The target is a transporter from Eubacteriales, with this sequence: MYYYSQMPKPPKGPPPSFTPKKSSGSKLKLGPGPSPMAVDPGSIRFCLYKFTYIWLRDGRGFWTFLMYVGPRSVSGFRWQRNRWVFFGTDLRNIDSFFCK

The starting binder is an antibody Fv, numbered sequentially along each chain: VH: QVQLVESGGGVVRPGRSLRLSCAASGFTFSSYNMNWVRQAPGKGLEWVAYIKYDGSEKYYRDSVKGRFTISRDDSKNTLYLQMNSLRTEDTAVYYCARDLNDGSLLDYDFDNMSVWGLGTTVTVSS VL: DIVMTQSPLSLSVTPGEPASISCRSSQSLLSDFGVSALDWYLQKPGHSPQLLIYLVFLRASGVPDRFSGSGSGTEYTLKISRVEAEDVGVYYCMQSASGRYTFGQGTKLEIK

Co-folded model of the target and the binder:
């Protein structure tokens, strides 16, 4: 079952106060085949329910708390202006990510 | 204090035009998606039109498409609804409404109506 | 357009008792992000509408936790665990899954 079946709750406190180096992040793998259009969500799925820093291909970077990893997307909460806001993005927008 | 105040309503005959304005204050107007919603006397809520924060996307309910135009002037913190070829069925209180979140938030297309104005009344009658 | 159908259209509730309002959509509201584009609004008598719940589950600021939402796909429910006098008004569900948003017919809640 790949959807929110219960109310998602943000973390009680702020994310880590540091910004990781992009070189410490992981890349999503491309799908196999002669014309791969898909990105493999497998590695970022390990970041579910963890503080995860995401670098988007458009240059933006921010802390998140991931609660859903779909075939083409992720969603959960992102840290913005000292609060958690619900967000989602297509996996193809993600350049790299860091979680522990 | 976040506030939306509509104006420009009135009593007009069918076929005439009105322009509604919605003055915004207390927030960065240029960052938010905006909507118009109407309510006929004794009836339920009916969405009318939407405009994206940067003005790049506009959507209309079918019954007003081609007659109504939503627009925004960020320098005046004002949302507009130009209503042409008015019909008796357009008689309603018109509300402007702002999304909950900054419209520059990522790729999800979930819009809502978190902040509402007080409404302005449009009466179209012969 | 996606048709939103509310049930019941009218409720009369004794203060302190629970209330439940259903909303059904003519097609799935589930997004690629695992959430459905379904909100609940309350319009108190003589007032503008107010957002209660967005994305099925999330309470808007200042909304007490006796209000809760549930559902997925085409079936959604708003519950009030203990109705208070201030809860009187008309409740609307709304979908934003399509580019042309639609409301349910409204459910009028009254106190017995």
């Amino acid at each position: 079952m790949y959807y929110y079946s219960q109310m998602p709750k943000p973390p009680k406190g702020p994310p880590p106060s540091f910004t990781p180096k992009k070189s410490s992040g992981s890349k999503l793998k491309l799908g196999p085949g002669p014309s791969p259009m898909a990105v493999d969500p497998g590695s970022i799925r390990f970041c579910l329910y963890k503080f995860t820093y995401i670098w988007l291909r458009d240059g933006r970077g921010f802390w998140t708390f991931l609660m859903y990893v779909g075939p083409r997307s992720v969603s959960g909460f992102r840290w913005q202006r000292n609060r958690w806001v619900f967000f989602g993005t297509d996996l193809r927008n993600i350049d790299s990510f860091f979680c522990k | 204090q976040v506030q939306l105040v509509e104006s420009g309503g009135g009593v007009v005959r069918p076929g005439r035009s009105l322009r509604l304005s919605c003055a915004a204050s207390g927030f960065t107007f240029s960052s938010y998606n905006m909507n118009w919603v109407r309510q006929a006397p004794g009836k339920g809520l009916e969405w009318v039109a939407y405009i994206k924060y940067d003005g790049s996307e506009k959507y209309y309910r079918d019954s007003v498409k081609g007659r109504f135009t939503i627009s925004r002037d960020d320098s005046k913190n004002t949302l507009y609804l130009q209503m042409n070829s008015l019909r008796t069925e357009d008689t309603a209180v018109y509300y402007c409404a702002r999304d909950l979140n900054d419209g520059s938030l990522l790729d999800y297309d979930f819009d809502n109506m978190s902040v509402w104005g007080l409404g302005t009344t449009v009466t179209v009658s012969s | 357009d996606i048709v939103m159908t509310q049930s019941p259209l009218s409720l009369s509730v004794t203060p302190g008792e629970p209330a439940s309002i259903s909303c059904r959509s003519s097609q799935s509201l589930l997004s690629d992000f695992g959430v459905s584009a379904l909100d609940w609004y309350l319009q108190k008598p003589g007032h503008s509408p107010q957002l209660l719940i967005y994305l099925v589950f999330l309470r808007a600021s200042g909304v007490p936790d006796r209000f809760s939402g549930s559902g997925s796909g085409t079936e959604y429910t708003l519950k009030i665990s203990r109705v208070e006098a201030e809860d009187v008004g008309v409740y609307y569900c709304m979908q934003s899954a399509s580019g042309r948003y639609t409301f349910g017919q409204g459910t009028k809640l009254e106190i017995k």

Every structure and effect described here comes from a computer's assessment of a predicted interface, not from measurement.

What does light G34→V/L55→Y do? Light G34 makes a backbone-to-backbone hydrogen bond with target Y4, and light L55 rests against target F86. Computed binding goes down sharply, so the starting design remains the baseline. The mutant cannot be placed reliably on the target, leaving no new contacts to read. Both replacements are bulkier, and either could be crowding the interface.

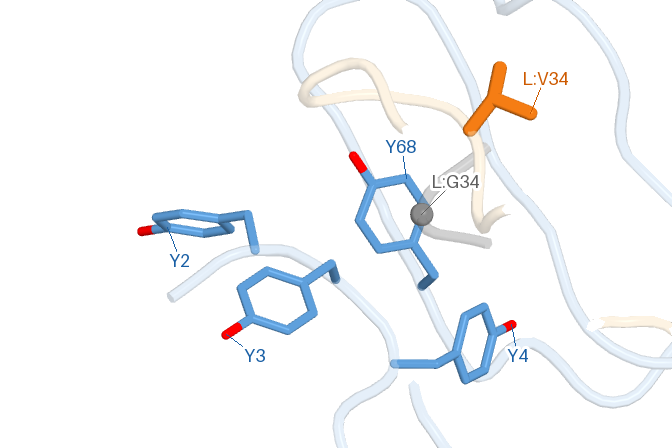
Light G34→V is laid onto the baseline's pose near target Y2, Y3, Y4 and Y68, with the old residue gray, the new one orange and the target's residues blue. The close-ups each come from a single predicted structure, whose polar contacts are dashed; the description keeps to bonds found in a majority of the models.

How about heavy S114→A with light V56→T, where neither original residue is in steady contact with the target? This mutant is predicted to bind more tightly and becomes the baseline. The new residues make no lasting contacts either, and heavy L106 leaves target F87. The contacts don't explain the gain, though one or both changes may influence how the loops sit.

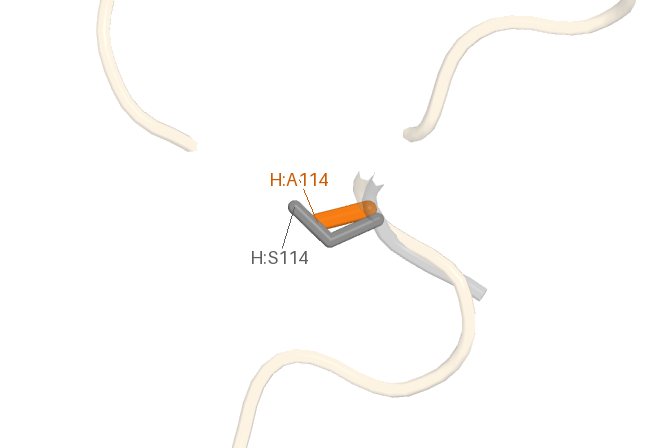
Heavy S114→A is shown with the old binder laid onto the new pose and no target residue close enough to draw.

What happens with light L55→F/F57→M? Light L55 touches target F86, while the ring of light F57 lies along target Y4, S5, Q6, M7 and P8. Predicted affinity is lower, and neither change is kept. Light F55 still meets F86, but light M57 misses S5, and light F33 stops packing against target S75. A flexible methionine may cover the target loop less well than a flat ring, although the added bulk at light 55 could also be responsible.

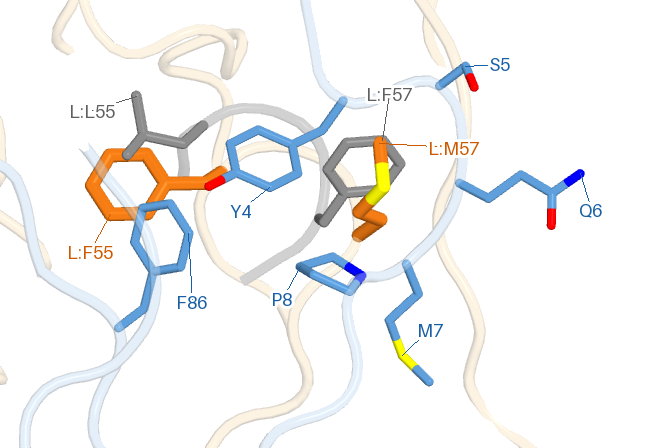
Light L55→F/F57→M is shown with target Y4 through P8 and F86.

Where does heavy L106→D with light L55→W lead? In the current baseline, heavy L106 nestles against target R60, F62 and R78, with a backbone hydrogen bond to R78, and light L55 sits on target F86. The result is a far poorer predicted binder, and the baseline stands. No dependable pose emerges. Burying a charge in place of leucine could be costly, as could fitting tryptophan into a leucine's space, and this pair cannot separate the two.

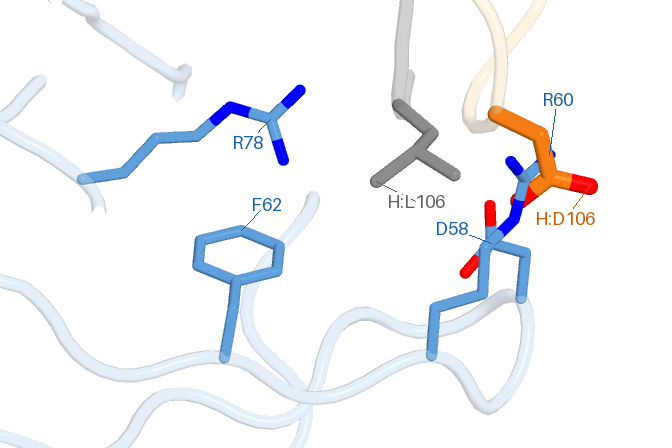
Heavy L106→D is overlaid on the baseline's pose beside target D58, R60, F62 and R78.

Does heavy N33→D/N112→H make a difference? Neither asparagine has a regular partner on the target. Computed binding is about the same, so the baseline keeps both. The replacements also stay clear of the target, but contacts shift elsewhere: heavy L106 reaches target D58 and N93, heavy D107 forms a salt bridge with target R60, and light F57 loses target S5. Added contacts need not mean higher predicted affinity.

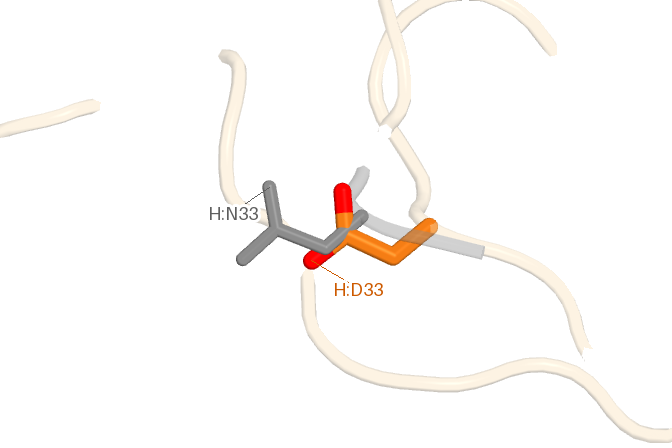
Heavy N33→D is shown with no target residue near enough to draw.

What comes of heavy F110→G, which removes a ring that lies against target F86, F87 and G88? Computed binding goes up, and the glycine joins the baseline. It has no steady contact with the target, so the benefit is probably indirect. Glycine allows backbone shapes that other residues resist, and losing the ring may give the third heavy-chain loop, CDR-H3, room to settle along this target strand.

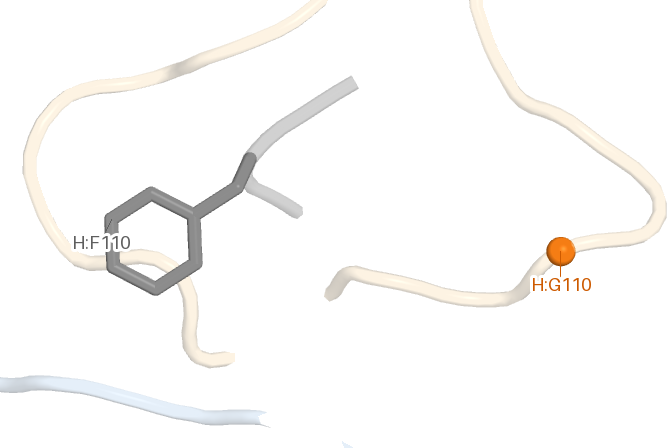
Heavy F110→G is shown with the old binder placed on the new pose and no target residue within drawing range.

And heavy D109→F, next door, where the aspartate has no consistent target contact? The mutant is predicted to bind more weakly and is set aside. The new ring does reach target F86, F87 and G88, and heavy L105 picks up target D58, T89 and N93. However, light V35 and L55 both lose F86, and light L58 loses target P8. The ring seems to win its place at the light chain's expense.

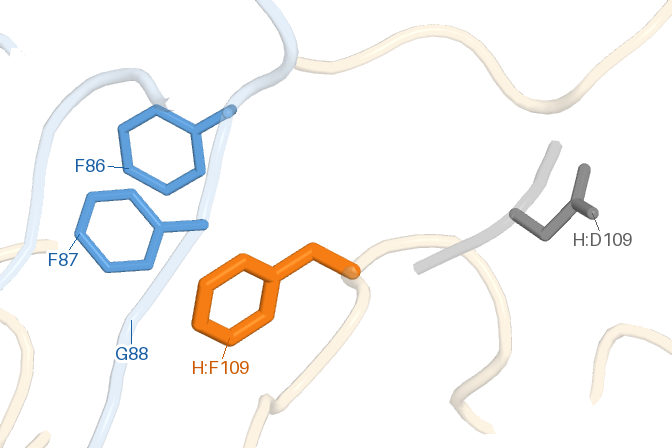
Heavy D109→F appears beside target F86, F87 and G88, with the old binder laid onto the new pose.

How does light F57→H fare? The phenylalanine spans the target loop from Y4 to P8. Predicted affinity is much lower, so F57 stays. Histidine holds on to target Q6, M7 and P8 but gives up Y4 and S5. Because this change comes alone, it points squarely at light 57, where a smaller, more polar ring is probably a poor substitute for a broad hydrophobic face.

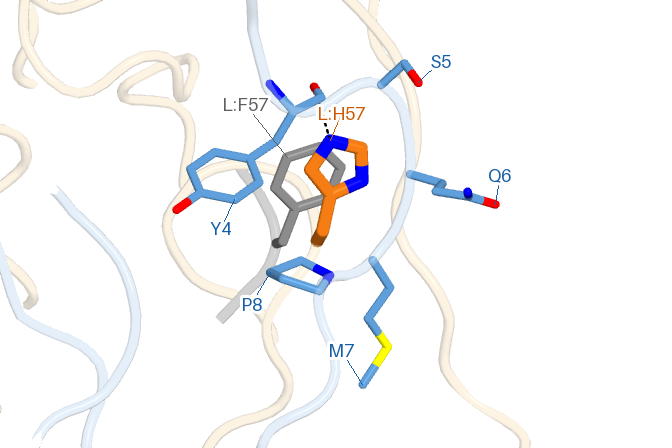
Light F57→H is shown along target Y4, S5, Q6, M7 and P8.

What is the effect of heavy L106→E, given that the leucine now leans on target F87? Computed binding falls steeply, and the leucine is retained. Glutamate finds no stable contact, even though this region of the target carries arginines. A likely reason is that a charged group prefers water to an aromatic surface, which would also fit the earlier mutant with aspartate here.

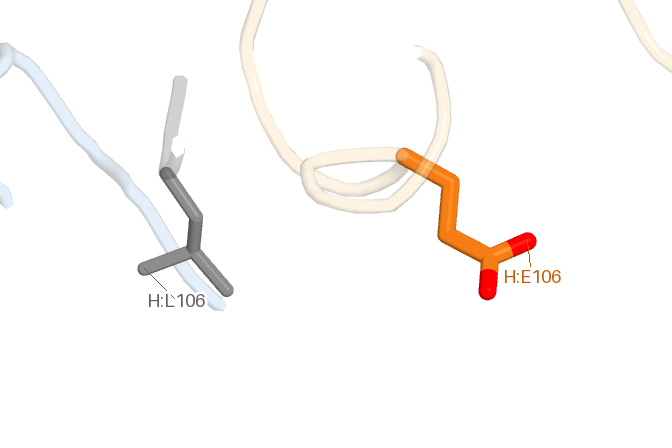
Heavy L106→E is shown with the old binder overlaid on the new pose and no target residue close enough to include.

What about light L58→D, at a leucine that touches target P8 and F86? This is a much poorer predicted binder, and the baseline is unchanged. The prediction settles on no trustworthy arrangement of the complex. Proline and phenylalanine offer nothing to balance a negative charge, so aspartate would presumably lose the hydrophobic packing and pay for shedding its water as well.

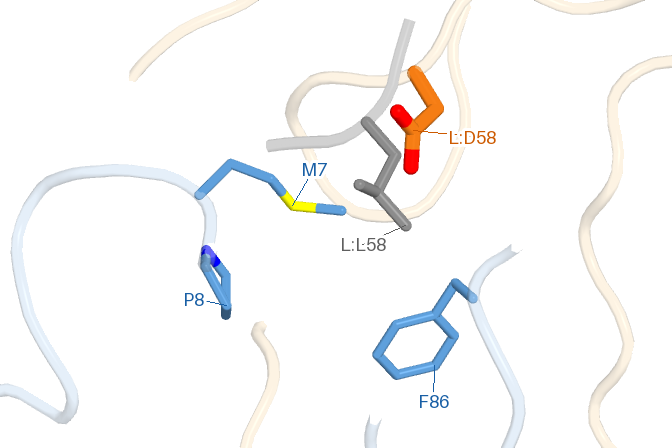
Light L58→D is shown near target M7, P8 and F86.

How does heavy D109→F/A114→S compare, pairing the phenylalanine with a return to the starting serine? Neither D109 nor A114 steadily touches the target in the baseline. Predicted affinity is lower, and both changes are dropped. Heavy F109 lands on target F86 and F87, heavy S114 stays out of contact, and heavy L106 gains target L56. Meanwhile light V35 loses target Y4 and light L58 loses P8, again suggesting that the ring unsettles the light chain.

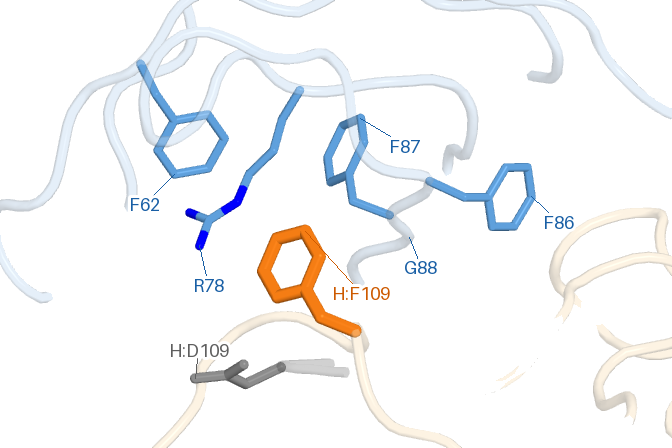
Heavy D109→F is shown among target F62, R78, F86, F87 and G88, with the old binder laid onto the new pose.

What follows from heavy D111→K with light A37→R, at positions with no persistent target contact? Computed binding goes down, so neither is carried forward. The new side chains don't engage the target either, and the contacts offer no explanation. One possibility is that extra positive charge is unwelcome near a site already rich in arginine.

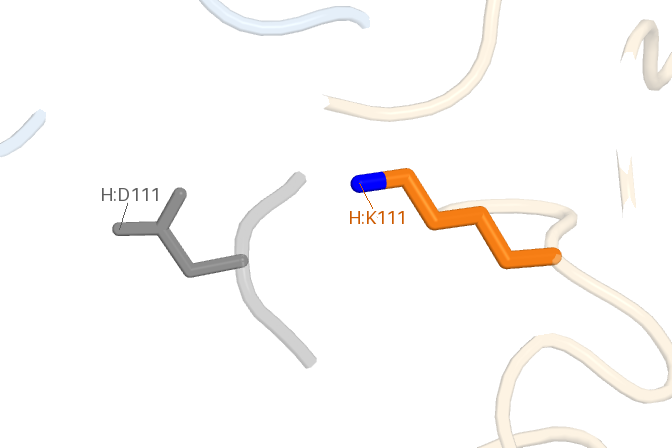
Heavy D111→K is shown with the old binder set on the new pose and no target residue near enough to appear.

What does light D32→M/L58→F bring? Light D32 has a salt bridge to target R72 and a backbone hydrogen bond to S73, while light L58 contacts target P8 and F86. The mutant is a better predicted binder and takes over as the baseline. Light M32 keeps the hydrogen bond and trades the salt bridge for packing against target R72, S73 and D90. Light F58 has the same partners as the leucine. Methionine may help by removing a negative charge near D90, or the ring may fill its space more fully, but the pair alone cannot assign the credit.

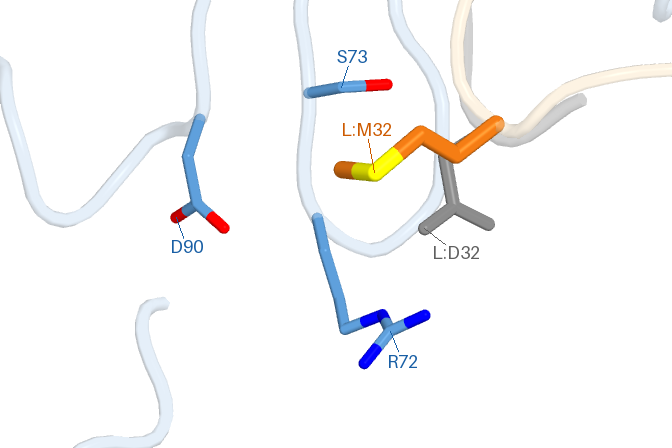
Light D32→M is shown with target R72, S73 and D90.

How does heavy D107→L with light F57→L turn out? Heavy D107 now forms a salt bridge with target R78, and light F57 covers target Y4, Q6, M7 and P8. The pair is predicted to bind more weakly and is not adopted. Heavy L107 has a backbone hydrogen bond to target G88 in place of the salt bridge, light L57 loses P8, and light F58 gains M7. The missing charge pair, the smaller side chain at light 57, or both could account for the drop.

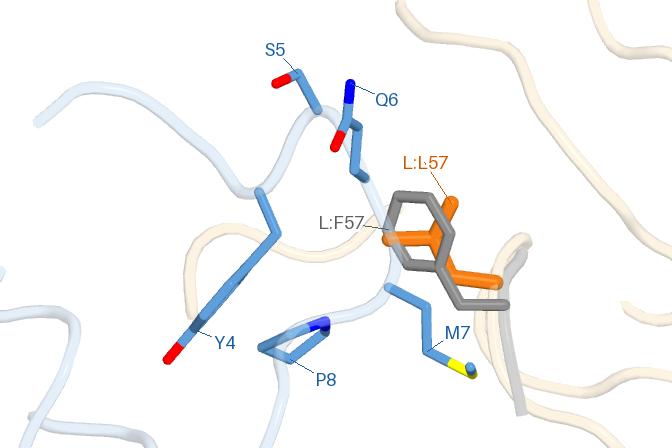
Light F57→L is shown beside the target loop from Y4 to P8.

What if heavy D109→F is combined with light F58→L? In this baseline heavy D109 has a salt bridge to target R83, and light F58 sits against target P8 and F86. Predicted affinity is far lower, and the baseline holds. Heavy F109 takes up target F86, F87 and G88, and heavy L106 gains target R60, but light L58 keeps only F86 and light M32 loses target R72. The fall is steeper than with D109→F alone, perhaps because a salt bridge and the ring at light 58 are now given up too.

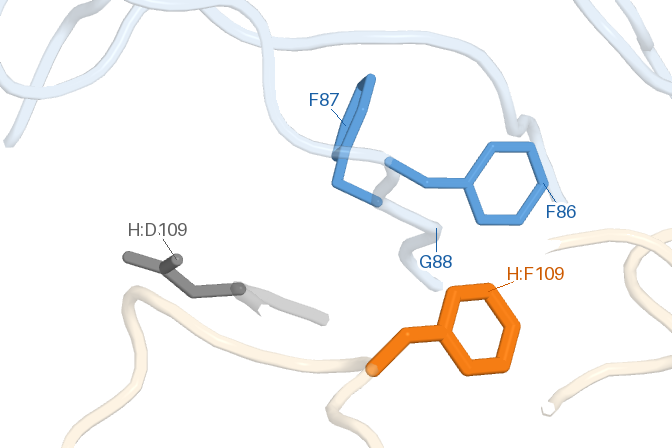
Heavy D109→F is shown against target F86, F87 and G88, with the old binder overlaid on the new pose.

What does light F33→M do? The phenylalanine presses against target S73, G88 and T89 and makes a backbone hydrogen bond to S75. Computed binding goes down, so F33 is kept. Methionine preserves all of these contacts, which leaves the loss unexplained by partners alone. A rigid, flat ring may simply fit the strands more snugly than a flexible chain.

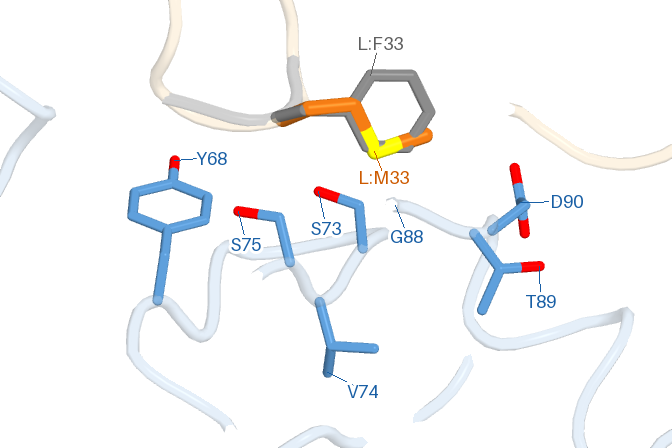
Light F33→M is shown among target Y68, S73, V74, S75, G88, T89 and D90.

And how about light G34→S/L55→N? The glycine is hydrogen bonded backbone to backbone with target Y4, and the leucine rests on target F86. This mutant is predicted to bind much more weakly and is left behind. Light S34 keeps that bond, adds others to the backbone of target Y2 and Y3, and touches Y4 and Y68, while light N55 has no steady contact. Losing the hydrophobic cover on F86 may outweigh the additions, though replacing glycine could also strain the loop.

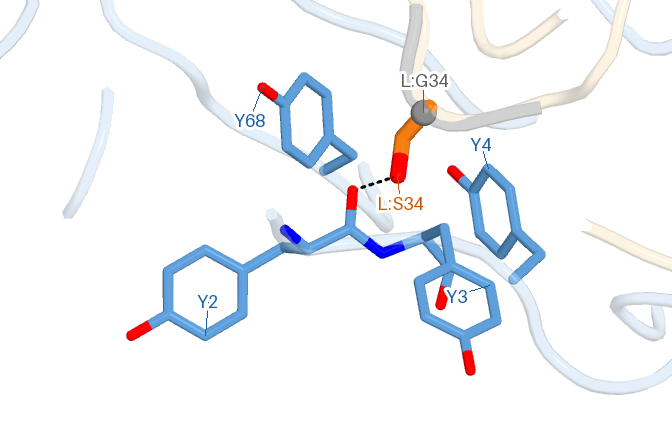
Light G34→S is shown with target Y2, Y3, Y4 and Y68.

The best design of the series carries heavy F110→G/S114→A and light D32→M/V56→T/L58→F. Its predicted affinity is far higher than the starting design's, and its interface is modelled with confidence. Its sequence is: VH: QVQLVESGGGVVRPGRSLRLSCAASGFTFSSYNMNWVRQAPGKGLEWVAYIKYDGSEKYYRDSVKGRFTISRDDSKNTLYLQMNSLRTEDTAVYYCARDLNDGSLLDYDGDNMAVWGLGTTVTVSS VL: DIVMTQSPLSLSVTPGEPASISCRSSQSLLSMFGVSALDWYLQKPGHSPQLLIYLTFFRASGVPDRFSGSGSGTEYTLKISRVEAEDVGVYYCMQSASGRYTFGQGTKLEIK

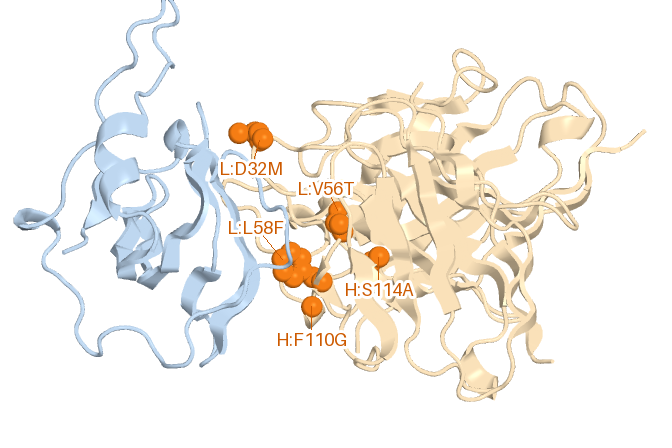
The whole final complex is shown with the target pale blue, the binder pale orange and the side chains that differ from the start as orange spheres.

The predictions favor a binder that covers the target's Y4 to P8 loop and F86 with hydrophobic light-chain residues. Light V35, L55 and F58 gather around F86, light F57 lies along the loop, and light F33 sits against target S73, G88 and T89. Phenylalanine does best among the residues tried at light 33 and 57. Light 58 needs a nonpolar side chain, and phenylalanine there is favored together with methionine at light 32. Light G34 and L55 are safest left alone, although neither is tested by itself.

On the heavy chain, the predictions favor a CDR-H3 that runs along the target strand, with L106 and Y108 making backbone hydrogen bonds to target G88 and F86. Heavy L105 fills the patch around target L56, F62 and F87, heavy S104 hydrogen bonds to target D58 and R60, and heavy D107 and D109 pair with target R78 and R83. Glycine suits heavy 110 better than phenylalanine. The things to avoid are acidic side chains at heavy 106 or light 58, a small polar ring at light 57, and phenylalanine at heavy 109, which makes contacts of its own while the light chain loses some of its hold.